Q: What are the two sequences?

A: The target is a DNA mismatch repair protein from Microbacterium, possibly just one domain: MTMTMTEQTAAALGDALRPVAVRRGLWRVVDAAGRIVGHLEARDDETGCRFIARRFHAASGRLRTIGEFWSAREAAECLRWSR

The starting nanobody, numbered sequentially rather than by an antibody scheme, is: DVQLVESGGGLVQAGGSLRVSCAASGRTSSLFVTGWFRQAPGKEREFVAAIFWRSGSTYYADSVKGRFTISRDSAKNTVYLQMNSLKPEDTAVYYCAAEDKNRLLTSAYQDDLDYWGQGTQVTVSS

Computed backbone of the complex, before any changes:
């Protein structure tokens, strides 16, 4: 693979959403105005790497899990489609 | 390329159930994700549900979670949306949409999806 996990995640989010690395395996996703849209998190265990998508709910100030996926692209698409 | 055709829309009473279908034809092996959006009169189109072809993973808008179920039949290249506990606010034209697995991503919004159907009307009366 020639792309890093952050590069793969950015490609999956397109131009209107950008990942901001918070720590290894965790990205804050922001819109063009810099407002938080959600998080993407990678979790490794013995069963493989999973990617958790969480949407930011502005009214409550909370992040809500919207799905768990086996690829970064799926998790990013979930945020992109459901925005 | 790929053509998407929705069917199964209609009139149903609140509390009822309806299943809409999206049949894909053409180069269907190229599909990565297929799903549903809806648009009510005077409102912007909004996401409803989606399913990834290879993994079978699904995700839903909060407003339909627990009431709607998306599923697929890979042999028929068809995606289904089972809508239960319908409410008048579910009234909308329901559109099937899909993305090609070879798409280079250029936008984060649904208006840029590769394929769209023409829609099927769902009307929920009280």

Q: Where does it sit?

A: Mainly against the target's helix bearing R73, E74, E77, R80 and W81, with F69 and the stretch around A11 also involved. All structures and binding outcomes here are computed, not measured.

Q: The first candidate is F52V/L113T. In the binder, CDR2's F52 rests against target F69, E74 and E77, and CDR3's L113 against W81. Is binding preserved?

A: No, predicted binding is greatly reduced, and no reliable pose emerges. Both mutations remove nonpolar bulk, but their effects can't be separated.

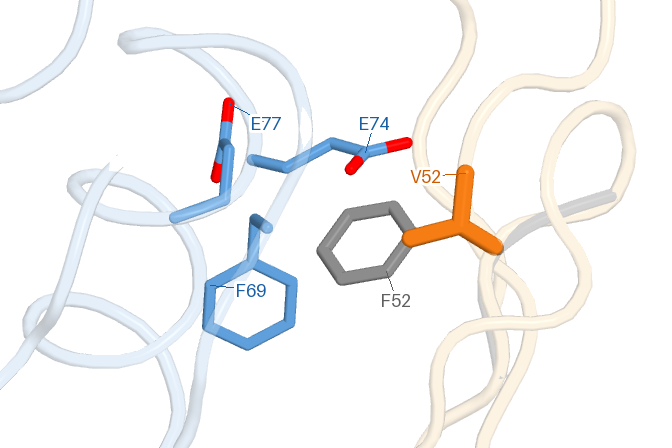
F52V beside target F69, E74 and E77, with the old side chain gray, the new one orange and target residues blue. These views use one predicted model apiece and draw its polar contacts as dashes; some don't hold up in repeat predictions, and the text doesn't count them.

Q: Binder A108, in CDR3, touches target L17. Should A108R be avoided?

A: Not necessarily; it's predicted to be about neutral. The arginine finds no lasting partner, so the L17 contact seems dispensable. The starting sequence remains the working design.

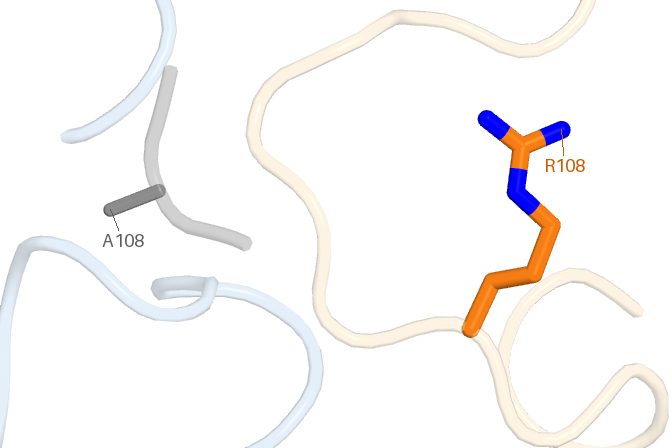
A108R, with no target residue close enough to draw.

Q: In which direction does L113A, shortening the binder's leucine against target W81, push binding?

A: Upward, in the prediction. Alanine still reaches W81, so a smaller group may let the ring settle more comfortably. L113A joins the working design.

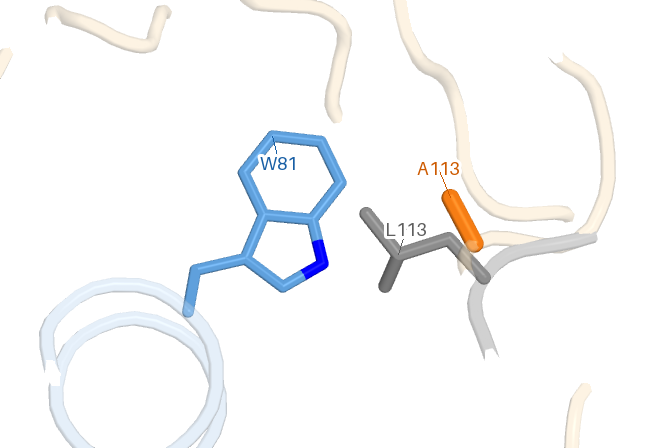
L113A beside target W81.

Q: Binder A50, in CDR2, also lies against target W81. Does A50S hold the target more firmly than the working design does?

A: No, far less firmly by prediction, with no dependable pose. A polar hydroxyl probably suits this hydrophobic spot poorly.

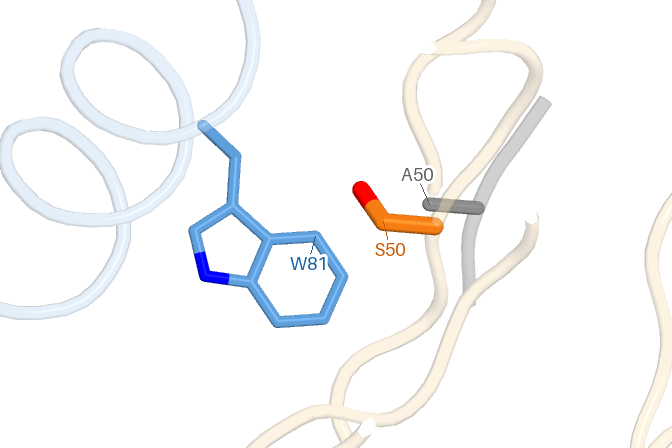
A50S beside target W81.

Q: Binder E99, in CDR3, sits near target E77, forms a salt bridge with R80, and both hydrogen-bonds to and leans on W81. Does binding survive E99Q?

A: No, computed binding falls sharply and the placement becomes uncertain. Glutamine keeps the length but loses the charge, suggesting that pairing with R80 outweighs any repulsion from E77.

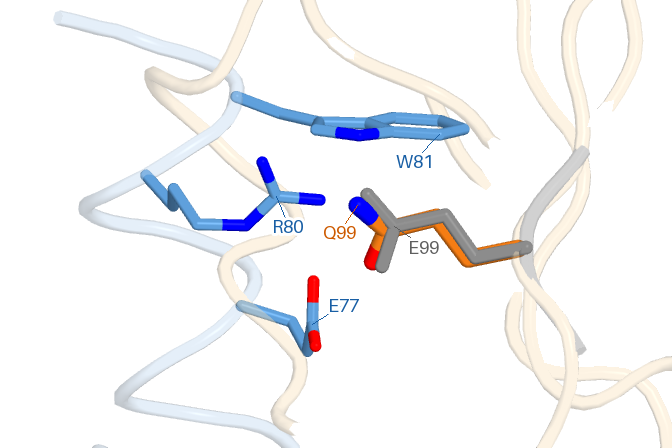
E99Q with target E77, R80 and W81.

Q: Binder Y109, in CDR3, has no consistent contact with the target. Is Y109N one to avoid?

A: No, it boosts predicted binding and is carried forward. Asparagine makes no consistent contact either, so the contacts don't explain the gain.

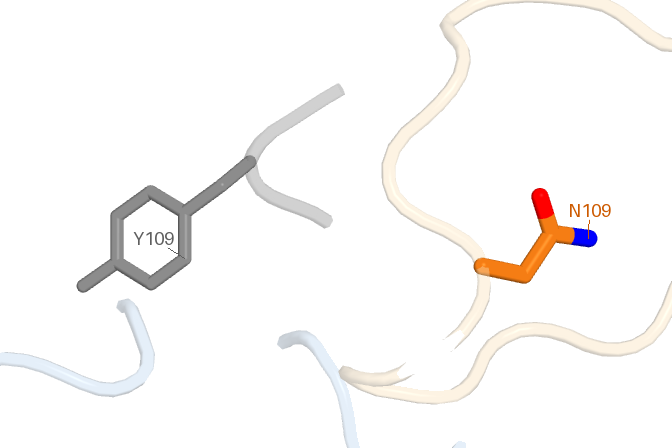
Y109N, with no target residue within drawing range.

Q: The backbone of binder K101, in CDR3, hydrogen-bonds to target R73. Which way does K101L move binding?

A: Downward, as modelled. That bond persists, and binder D62 regains a salt bridge to target R64 seen in the starting design. Neither accounts for the drop.

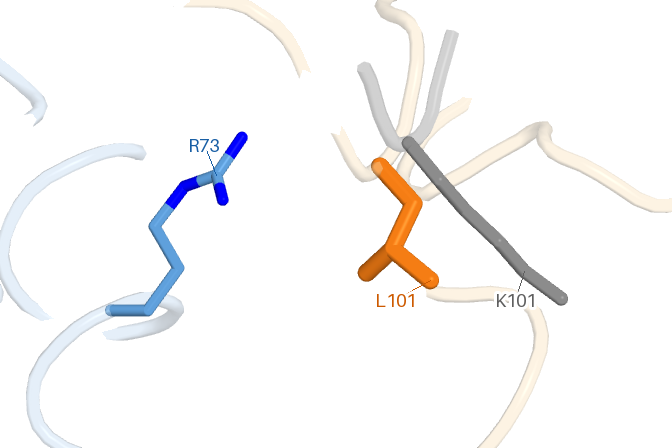
K101L beside target R73.

Q: Binder G35, in CDR1, just grazes target W81. Does G35D give a firmer hold?

A: No, a much weaker one is expected, and no convincing pose appears. Aspartate likely forces bulk and charge into a tight space beside the ring.

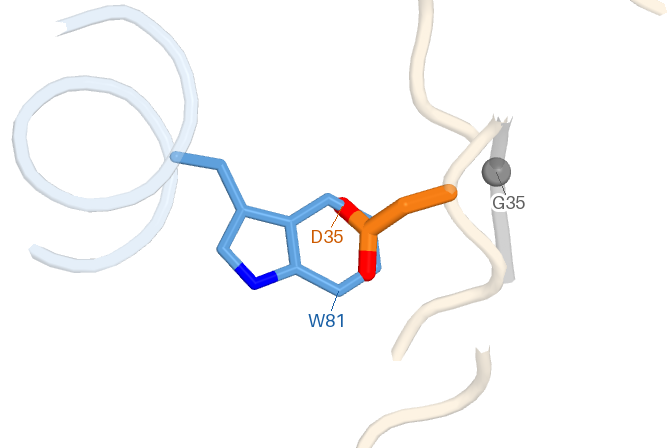
G35D beside target W81.

Q: Is binding preserved with F52L, at the binder position covering target F69, E74 and E77?

A: No, it's heavily reduced in the prediction, leaving no trustworthy pose. Leucine is still hydrophobic, so the broad aromatic face seems to matter. That could also explain the F52V/L113T result.

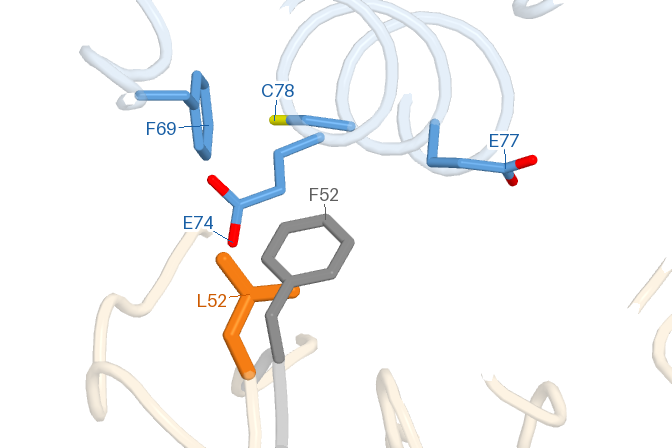
F52L with target F69, E74, E77 and C78.

Q: Binder D100, in CDR3, also hydrogen-bonds to target R73 through its backbone. Should D100N be avoided?

A: Yes, predicted binding drops, although that bond stays. Binder D112 loses its backbone hydrogen bond to target W81, while binder Q110 gains one to R80 and D62 pairs with R64. The aspartate's charge may help set the loop's shape.

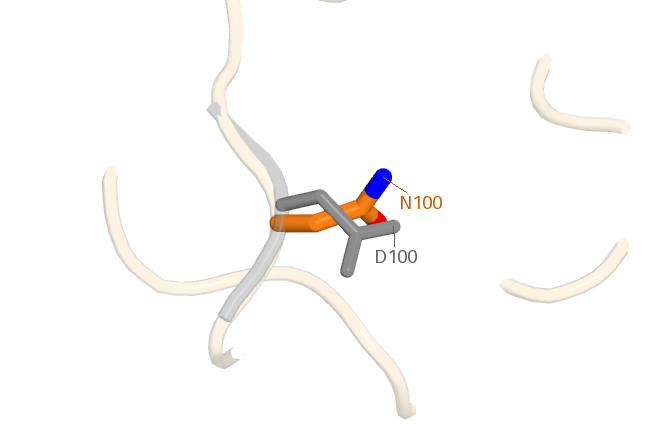
D100N, with no target residue near enough to show.

Q: Binder F32, in CDR1, lies across target R73, E74 and E77. Where does F32L take binding?

A: Downward, by computation. Leucine keeps R73 and E77 but misses E74, and binder Y59 loses its hydrogen bond to the target's E77 backbone. The ring probably covers this stretch of helix better.

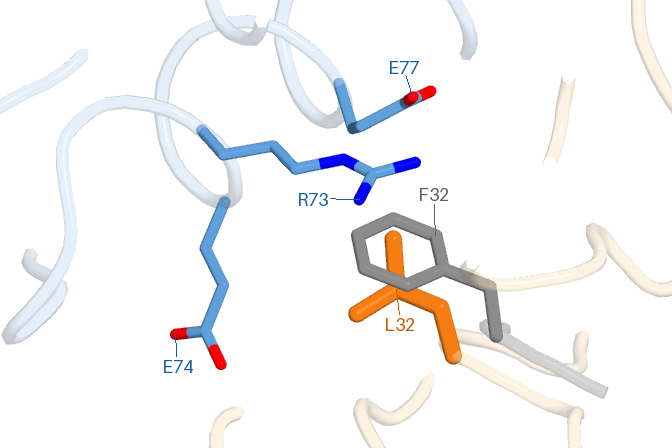
F32L with target R73, E74 and E77.

Q: Binder D112, in CDR3, makes backbone hydrogen bonds with target R80 and W81. Is the target bound more firmly with D112S?

A: No, less firmly in the model. Serine only brushes those residues, and binder L105 leaves target L13. Binder D62 pairs with target R64, but binder K65 brings a like charge close to it. Aspartate may keep CDR3 positioned for its backbone bonds.

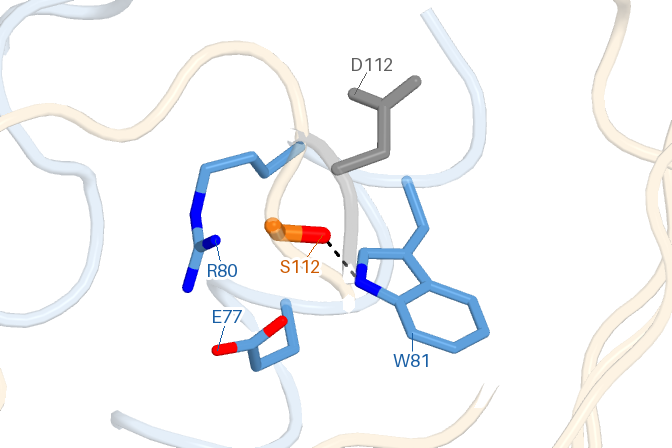
D112S with target E77, R80 and W81.

Q: Does E99D preserve binding, given the binder glutamate's ties to target R80 and W81?

A: No, predicted binding is far lower, without a credible pose. The charge remains but is one carbon shorter in reach. Taken with E99Q, this suggests that both charge and length are needed.

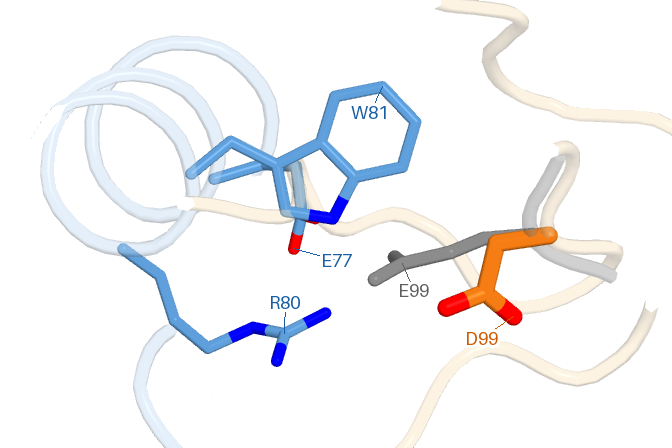
E99D with target E77, R80 and W81.

Q: Binder A50 touches target W81, while L104 in CDR3 has no regular partner. Should A50I/L104E be avoided?

A: Yes, modelled binding drops. Isoleucine still meets W81, and the glutamate finds no partner. Binder Y59 trades target F69, E77 and C78 for I66, binder F52 gains C78, and binder D111 forms a salt bridge with R83. Either mutation could be responsible.

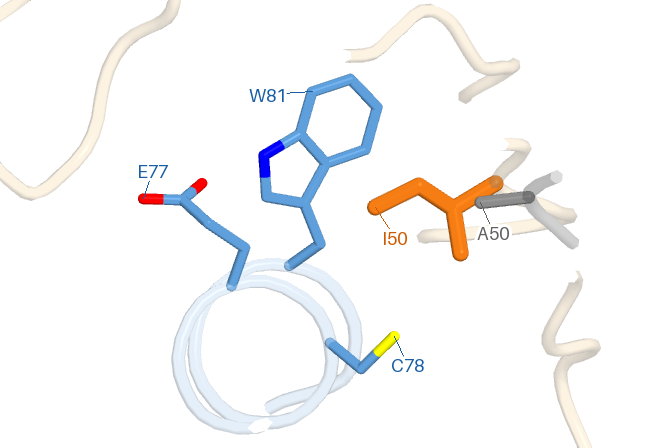
A50I with target E77, C78 and W81.

Q: Binder Q110, in CDR3, has no stable contact, and A50 rests on target W81. In which direction does A50I/Q110R push binding?

A: Upward, in the prediction, and both mutations enter the working design. The pose shifts: I50 stays on W81, while R110 lies against target A11, G14 and D15, where its positive charge may suit the aspartate. Binder L104 gains target Q8 and F52 gains C78. Binder Y59 moves from F69 and E77 to I66, and F32 leaves E77.

Neither mutation is tested alone. Since both A50I candidates share the isoleucine, their difference points to R110 helping, E104 hurting, or both.

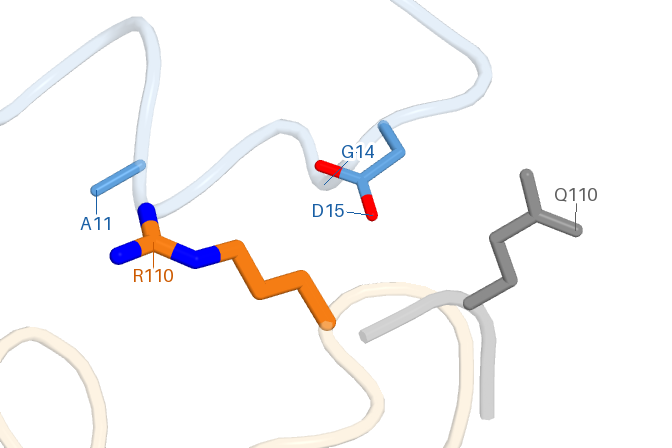
Q110R with target A11, G14 and D15.

Q: Binder E99 still engages target R80 and W81, close to E77. Does E99L hold the target more firmly?

A: No, far less firmly by prediction, with no well-defined pose. Leucine can offer neither the salt bridge nor the side-chain hydrogen bond. Like the other substitutions here, it lacks a long acidic arm.

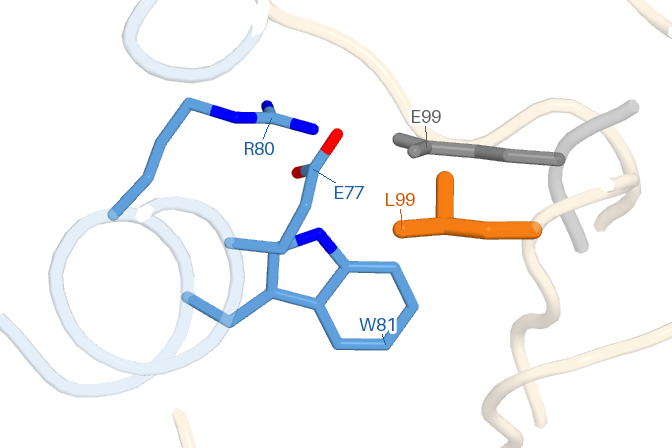
E99L with target E77, R80 and W81.

Q: Which design is best overall?

A: The one carrying A50I/Y109N/Q110R/L113A, predicted to bind far better than the start, with a confidently modelled interface: DVQLVESGGGLVQAGGSLRVSCAASGRTSSLFVTGWFRQAPGKEREFVAIIFWRSGSTYYADSVKGRFTISRDSAKNTVYLQMNSLKPEDTAVYYCAAEDKNRLLTSANRDDADYWGQGTQVTVSS

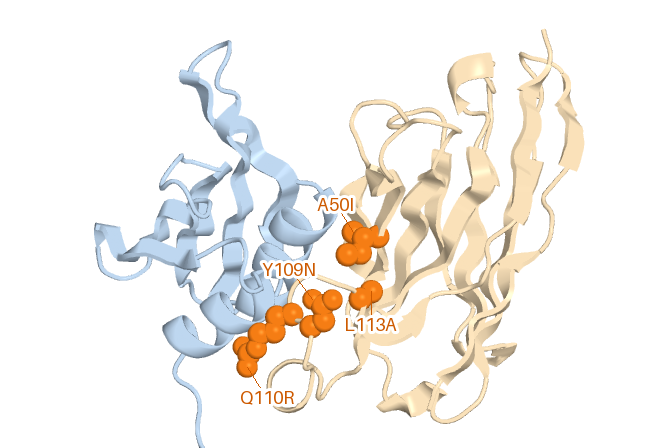
The final complex, with the target pale blue, the binder pale orange and side chains that differ from the start as orange spheres.

Q: What does this target want from a binder?

A: The predictions favor a hydrophobic cradle for target W81, built from binder F37, F47, I50 and A97, with small residues at 35 and 113. They favor glutamate at binder 99 for target R80 and W81, and aromatic rings at 32 and 52 over the helix around E74.

They also favor keeping binder D100 and K101 beside target R73, and retaining D112. Binder R110 and L104 extend the interface toward target Q8 through D15, though their separate contributions are uncertain, and N109 helps for reasons unseen.

The predictions argue against serine at binder 50, aspartate at 35, leucine in place of the ring at 32 or 52, and shortening or neutralizing E99.